An arginine at the end of a helix is the most distinctive feature of this site: it carries a positive charge, with a glycine right after it. It belongs to the bL25 L25 domain-containing protein of the large ribosomal subunit, from an unclassified cyanobacterium. In bacteria, proteins of this family bind 5S ribosomal RNA. What should a nanobody place around that arginine, and around the loops and strand beside it? Every structure and every outcome described here is computed; none is measured.

Target sequence: MAAPTAQEISNKLEMFERDTTITPRKIRSIGLIPATIYGKHFEPMSIQVNAHDFQLMLQRGIRNFELNGCGKTIEAKVHQLQKVSTKEQVLHAEFLVTGK
Starting nanobody: EVQLVESGGGLVQPGGSLRLSCTTSTSLSSFTYFGWYRQAPGKQRELVASIFSDGITFYADSMKGRFTISRDNARNTVFLEMNNLTTEDTAVYYCNATRRTSSGRYLEYWGQGTQVTVSS

Backbone model:
Amino acid sequence: MAAPTAQEISNKLEMFERDTTITPRKIRSIGLIPATIYGKHFEPMSIQVNAHDFQLMLQRGIRNFELNGCGKTIEAKVHQLQKVSTKEQVLHAEFLVTGK
Amino acid sequence: EVQLVESGGGLVQPGGSLRLSCTTSTSLSSFTYFGWYRQAPGKQRELVASIFSDGITFYADSMKGRFTISRDNARNTVFLEMNNLTTEDTAVYYCNATRRTSSGRYLEYWGQGTQVTVSS
């Protein structure tokens, strides 16, 4: 059999400013996940990301993301995930900045 | 070049057990993710079980309690232990892995598959 070939998979994830006028439960009901980006010498950001895309990327073992949006591109890793205990459904994510 | 080689498939009677192996050509520590998938004739490939680099596991609902995924770093091998097999478990089983390169890119690999047949 032919040797398997590597296929590159994307770690790019679009982010949006957190909508602070609605509850986190409401954010999730419209298909988004609330998240926080923080790091040394980094002003913390409250964001939201597409739930389906994020959860599929996590399911494929991606933990380091290129976050694009809000006029910025941020390299960050998942530091903590708050999940529903019986599923891979993510309730909240904390991203730690790893690059510029 | 990274390679994944599955083994351990075969013919087994209903109620029986098999242990599948996926051996890598490189250290398991270079991978962020391993998964076992299966594809039965006429059906789409489906996730069976996953193990992440931090040791957390996930199982599809229909496999919960019957299947166990594990890894042996010394042997560069990921296992799928399958118990209480039924004819509905008949499929080709594939090893899947994800590696993060030094440049931060993610690469996905698939093995060639190993046949599991559950029959009287």

Residues are numbered sequentially along each chain, not by an antibody scheme. The arginine is the target's Arg60, followed by Gly61. In the starting model, the binder's Tyr33 (CDR1) rests against both, and Phe52 (CDR2) lies over Gln59, Gly61 and Arg63. CDR3 does most of the work. Its Tyr106 and Glu108 pair backbone to backbone with the target's Ile9 and Gln7, Arg105 forms a salt bridge with Glu8, and Glu108 forms one with Arg60. Each design below is compared with the parent sequence, meaning the best one so far.

What happens when a CDR3 glycine gains a small polar side chain, as in G104S? The design is inferior by the score. Gly104 only grazes the target's Asn11, and Ser104 does the same while also brushing Glu66. These contacts don't explain the drop, and the parent sequence stays as it was.

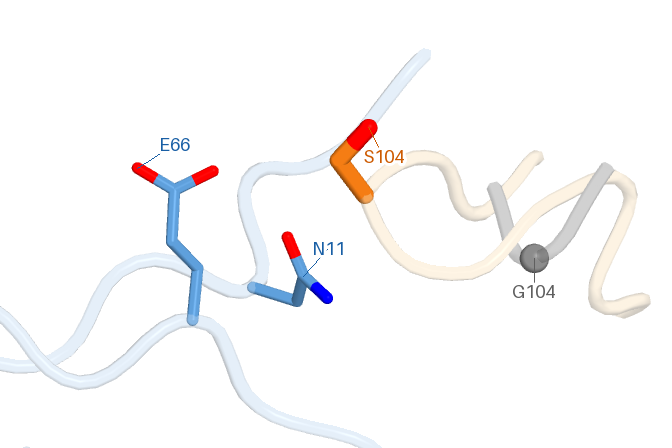
Close-up of G104S near the target's Asn11 and Glu66, with the old side chain in gray, the new one in orange and the target's residues in blue. Dashes in these pictures mark polar contacts in a single prediction; the text goes by what most predictions agree on, which may be fewer bonds.

Suppose that serine comes along with three other substitutions, Y33W, L107I and E108R. Does the combination help? Predicted affinity falls sharply, and the model no longer settles on a reliable way to bind. In the parent sequence, Glu108 pairs its negative charge with Arg60, and Leu107 lies against Ala6 and Glu8. Arg108 would set positive against positive, a likely cost, though four changes made together can't be told apart. None is kept.

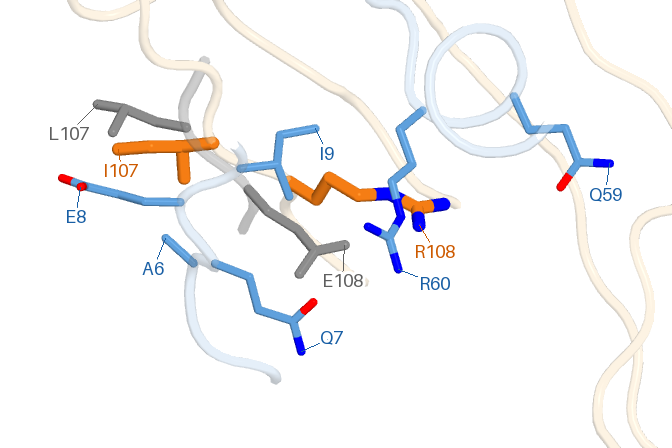
Close-up of E108R and L107I with the target's Ala6, Gln7, Glu8, Ile9, Gln59 and Arg60.

How does the interface respond to Y33E, F52Y, T98Q and L107Y together? This design is far inferior by the score, again without a dependable binding arrangement. Tyr33 and Phe52 had covered the Arg60–Gly61 corner, while the side chain of Thr98 had hydrogen-bonded to the backbone of Arg60. Glu33 gives up an aromatic ring there, which may hurt, but the blame can't be assigned. The parent sequence is unchanged.

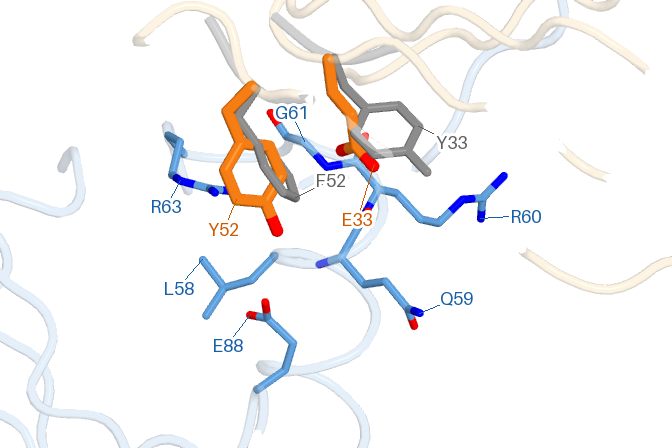
Close-up of F52Y and Y33E, laid onto the earlier design's pose, with the target's Leu58, Gln59, Arg60, Gly61, Arg63 and Glu88.

Can two CDR3 side chains be made simpler and less polar, with T98A and Y106L? By the score the result is much inferior, and no trustworthy pose emerges. Tyr106 had rested against Ile9, Asn11, Ile62 and Asn64 and had hydrogen-bonded to Asn64 and to the backbone of Arg63 and Asn64. Leucine's side chain can't form hydrogen bonds, so that loss probably matters, although the share due to T98A is unknown. Neither substitution goes forward.

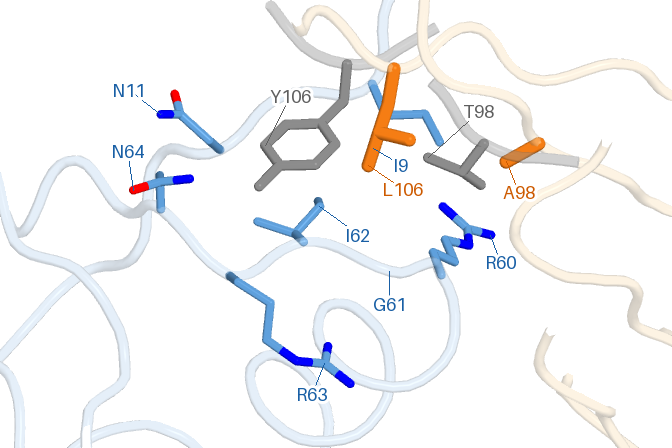
Close-up of Y106L and T98A with the target's Ile9, Asn11, Arg60, Gly61, Ile62, Arg63 and Asn64.

What if position 98 alone changes, by T98P? Predicted affinity falls a long way, and the binding arrangement becomes unreliable. Thr98's hydrogen bond to the backbone of Arg60 is beyond proline's side chain. Proline also restricts the chain it sits in, which may disturb the loop. Threonine remains.

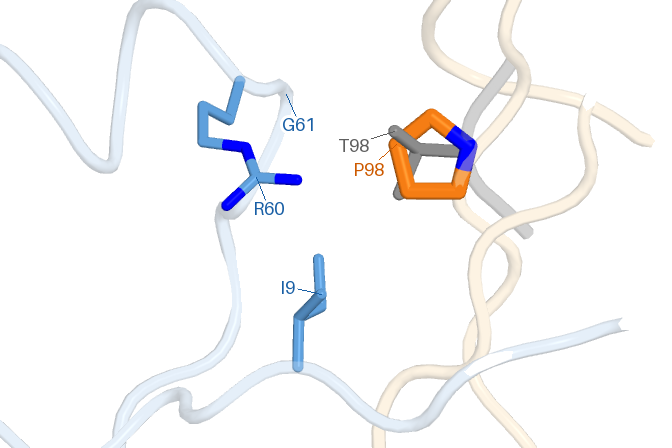
Close-up of T98P with the target's Ile9, Arg60 and Gly61.

And if the same position takes a larger, greasy side chain, T98I? The design is superior by the score. The hydrogen bond to Arg60's backbone goes, but Ile98 now lies against both Ile9 and Arg60. A nonpolar side chain beside Ile9 is a reasonable explanation for the gain. T98I is carried forward into the new parent sequence.

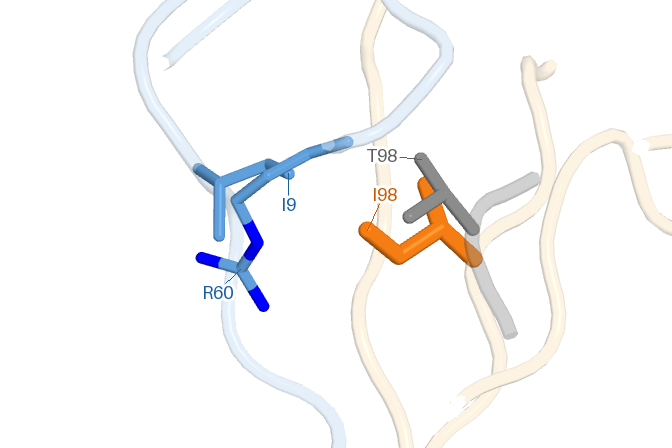
Close-up of T98I with the target's Ile9 and Arg60.

Would an aromatic ring serve at 98, in a design that pairs I98Y with F58H in CDR2? Predicted affinity drops heavily, and the pose can't be relied on. Ile98 had touched Ile9 and Arg60, and Phe58 had rested against Glu88. Tyrosine is bulkier than isoleucine and may not fit the same space, but F58H could equally be at fault. Both are dropped.

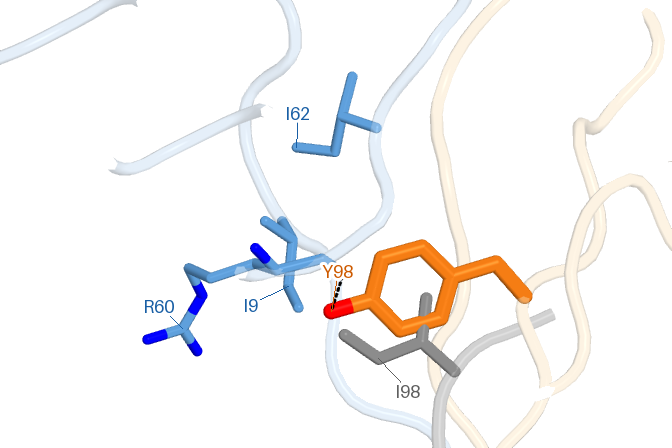
Close-up of I98Y with the target's Ile9, Arg60 and Ile62.

Next come Y33W, R100E, R105Y and Y109I: what do four substitutions spread over CDR1 and CDR3 do? The design is far inferior by the score, even though its pose is well defined. Trp33 touches Gln59 and Arg60 and hydrogen-bonds to the backbone of Gln59, Glu100 hydrogen-bonds to Asn64, and Ile109 still meets Ala6. Tyr105, however, keeps contact with Glu8 but has no charge to pair with it, a plausible reason for the fall. The parent sequence stands.

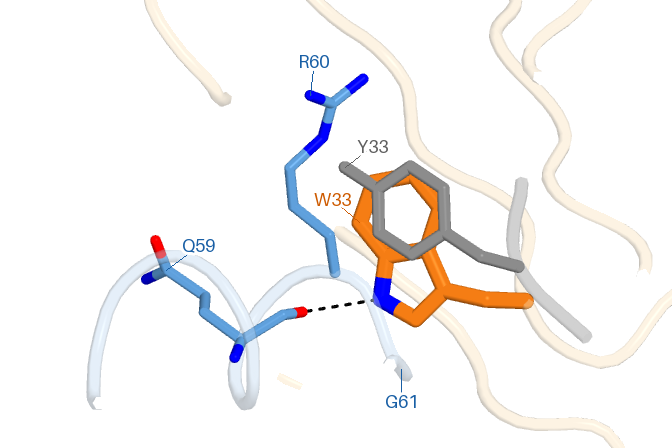
Close-up of Y33W with the target's Gln59, Arg60 and Gly61.

Is a small polar side chain enough in CDR1, as in Y33N? By the score this design is inferior. Asn33 touches Arg60 and Gly61 and even hydrogen-bonds to Arg60's backbone, whereas Tyr33 simply lay against Arg60. The smaller residue lacks an aromatic ring, which may outweigh the added bond. Tyr33 stays.

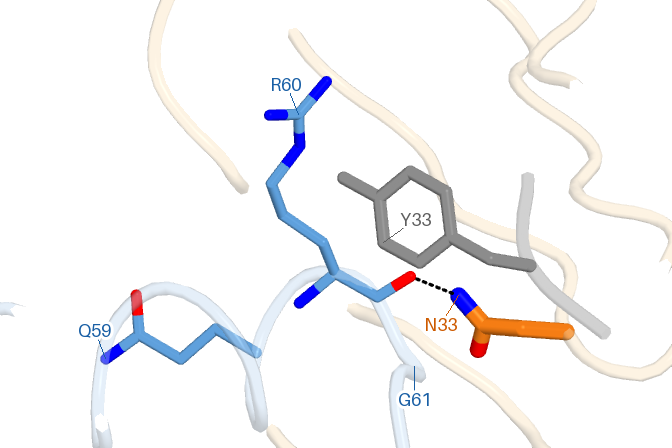
Close-up of Y33N with the target's Gln59, Arg60 and Gly61.

What becomes of the interface with Y33F, N96D, Y106L and Y109N? Predicted affinity falls steeply, and no believable pose survives. Asn96 had hydrogen-bonded to Arg60, Tyr109 had sat against Ala6, and Tyr106 had made its many contacts around Asn64. Losing the hydrogen-bonding side chain at 106 is again a likely contributor, but not one this group isolates. Nothing is adopted.

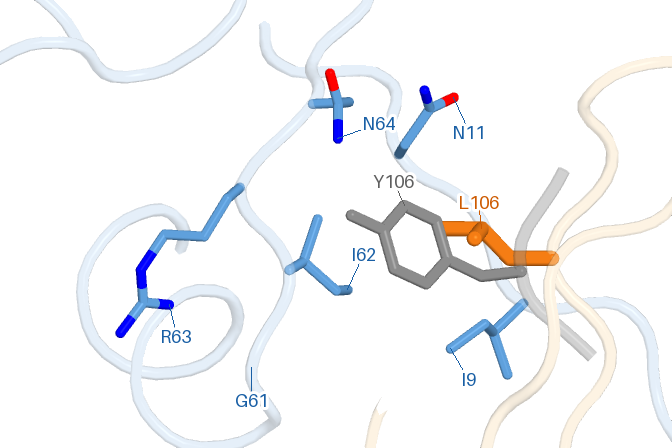
Close-up of Y106L with the target's Ile9, Asn11, Gly61, Ile62, Arg63 and Asn64.

How much can it matter to swap one greasy residue for another of the same size, I98L? The design is much inferior by the score. Leu98 still meets Ile9 but loses Arg60. The two side chains differ only in where they branch, so shape seems to count here. Isoleucine is retained.

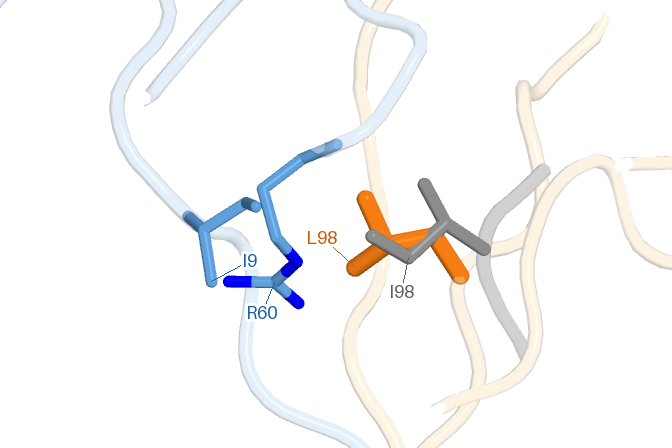
Close-up of I98L with the target's Ile9 and Arg60.

Consider R100H, G104E, R105N and Y109L: how does CDR3 fare with all four? Badly, since predicted affinity falls far and the model loses a convincing pose. Arg105 had paired with Glu8, while Arg100 had rested against Asn64. Asn105 has no charge to offer Glu8, a probable cost among several possible ones. The parent sequence is kept.

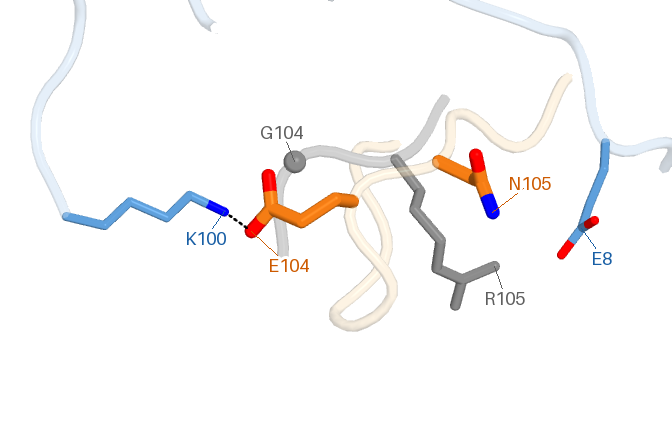
Close-up of G104E and R105N with the target's Glu8 and Lys100.

What do F52L in CDR2 and R100E in CDR3 do together? The design is superior by the score. Leu52 makes only light contact with Leu58, Gln59, Arg60, Gly61 and Arg63, where Phe52 had lain firmly against Gln59 and Gly61. Glu100 hydrogen-bonds to Asn64, which Arg100 had merely rested against. Elsewhere, Thr32 now touches Gly61 and hydrogen-bonds to its backbone, and Tyr33 reaches Gln59. The new hydrogen bonds may help, but the two substitutions are not separated. Both join the parent sequence.

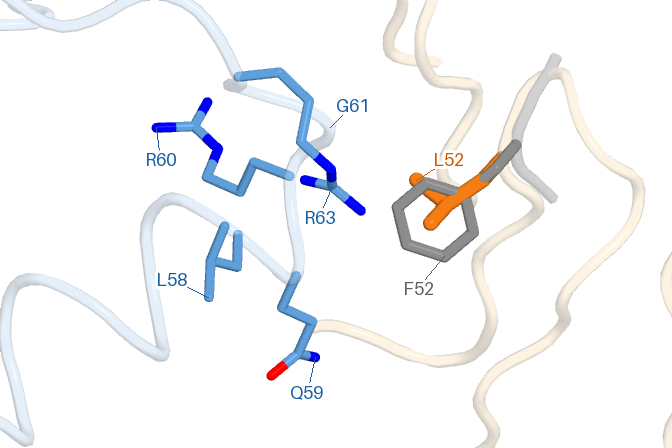
Close-up of F52L with the target's Leu58, Gln59, Arg60, Gly61 and Arg63.

Now T32V, G104S, L107F and E108Q are introduced at once: what is the effect? Predicted affinity rises. Val32 still touches Gly61 but loses Thr32's hydrogen bond. Ser104 hydrogen-bonds through its backbone to Asn11 and rests against Asn64, and Phe107 spans Ala6 and Glu8, where Leu107 had met only Glu8. Gln108 gives up the salt bridge with Arg60, yet it keeps the backbone pairing with Gln7, hydrogen-bonds to Gln7 and Arg60, and lies against Gln7 and Ile9. The wider CDR3 contact may explain the gain, with no single substitution earning the credit. All four are carried forward.

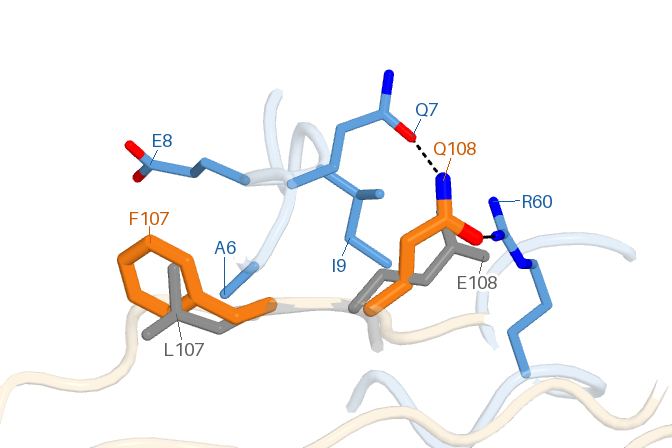
Close-up of E108Q and L107F with the target's Ala6, Gln7, Glu8, Ile9 and Arg60.

Can two aromatic residues give way to leucine, by F58L and Y109L? The score hardly moves, leaving the design level with its parent. Leu58 still covers Gln59, Leu109 still meets Ala6, and Phe107 additionally touches Gln7. Greasy contact without a ring appears sufficient at these two places. With no clear gain, the parent sequence remains.

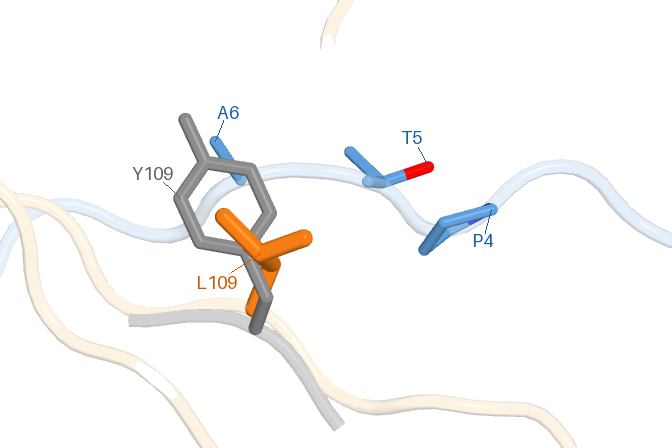
Close-up of Y109L with the target's Pro4, Thr5 and Ala6.

What follows from Y33P in CDR1 and R105K in CDR3? The design is far inferior by the score. Pro33 touches Arg60 but not Gln59, and Lys105 only skims Glu8, without the salt bridge Arg105 had made. Phe107 gains contact with Gln7, which doesn't make up for it. Losing the charge pair is a likely cause, though Y33P may share it. Neither is kept.

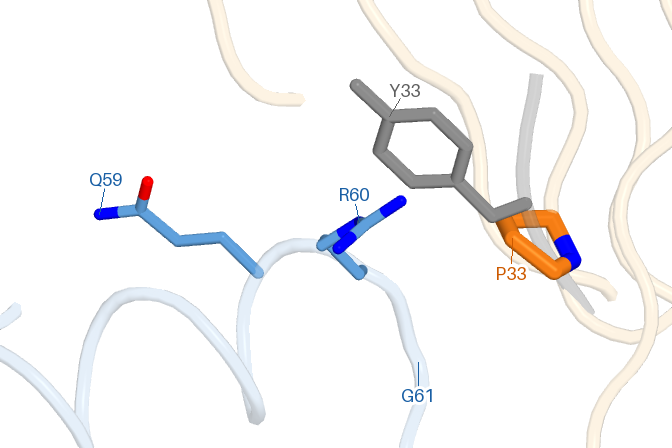
Close-up of Y33P with the target's Gln59, Arg60 and Gly61.

And Y33K, L52R, F107G and Q108I, how do they fare as a set? Predicted affinity collapses, and no dependable pose is found. Tyr33 had rested against Gln59 and Arg60, with Leu52 close by, so Lys33 and Arg52 would bring positive charge towards an arginine. Repulsion is a fair inference, but F107G and Q108I also remove side chains that had made contact. The parent sequence is final.

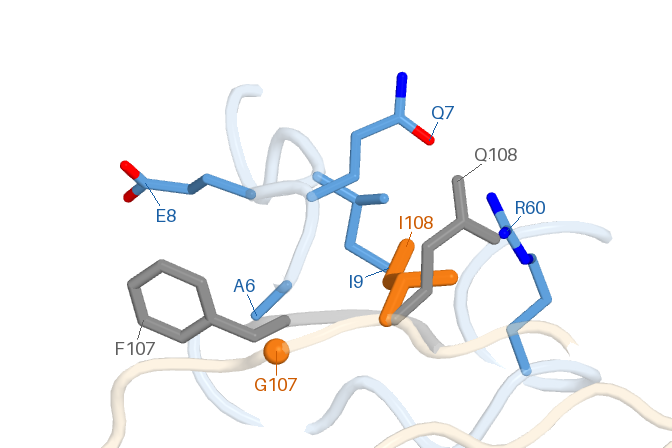
Close-up of Q108I and F107G, laid onto the earlier design's pose, with the target's Ala6, Gln7, Glu8, Ile9 and Arg60.

The overall best is therefore the design carrying T32V, F52L, T98I, R100E, G104S, L107F and E108Q, far superior to the starting nanobody by the score.

Final nanobody: EVQLVESGGGLVQPGGSLRLSCTTSTSLSSFVYFGWYRQAPGKQRELVASILSDGITFYADSMKGRFTISRDNARNTVFLEMNNLTTEDTAVYYCNAIRETSSSRYFQYWGQGTQVTVSS

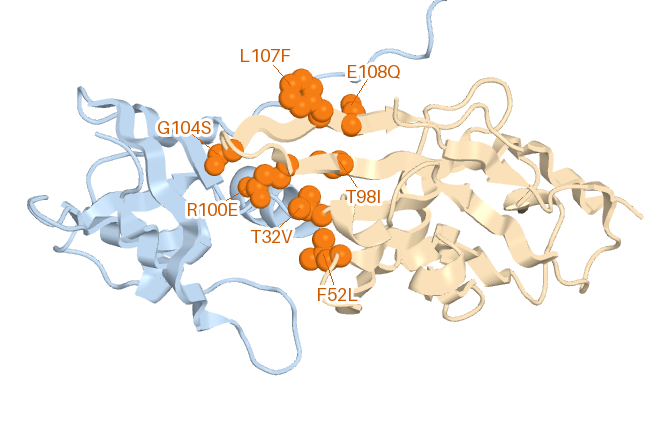
The whole final complex, with the target in pale blue, the binder in pale orange and the side chains that differ from the start shown as orange spheres.

What does this target want from a binder? The predictions favor a CDR3 that pairs its backbone with Gln7 and Ile9 and keeps Tyr106 among Ile9, Asn11, Ile62 and Asn64; both designs with leucine at 106 fail, each alongside other changes. At 105 they favor arginine opposite Glu8. Tyrosine, asparagine and lysine there all appear in much weaker designs, though never alone.

Position 98 gives the clearest lesson. Isoleucine, against Ile9 and Arg60, improves on threonine, while proline and leucine, each tested alone, are far worse. Near Arg60, Tyr33 is best left in place: asparagine alone is worse, and every other replacement sits in a failing group. Extra positive charge here looks unwise. Gln108, which hydrogen-bonds to Arg60, and Phe107, against Ala6 and Glu8, belong to a successful group, so their separate worth is unproven.

Some positions depend on their surroundings. Ser104 hurts alone in the starting nanobody but belongs to a later gain, and Glu100 appears in both a failing and an improved design. Positions 58 and 109 accept leucine when changed together in the final background. For a new binder, the predictions favor protecting Tyr33, Ile98, Arg105 and Tyr106 first, and exploring elsewhere.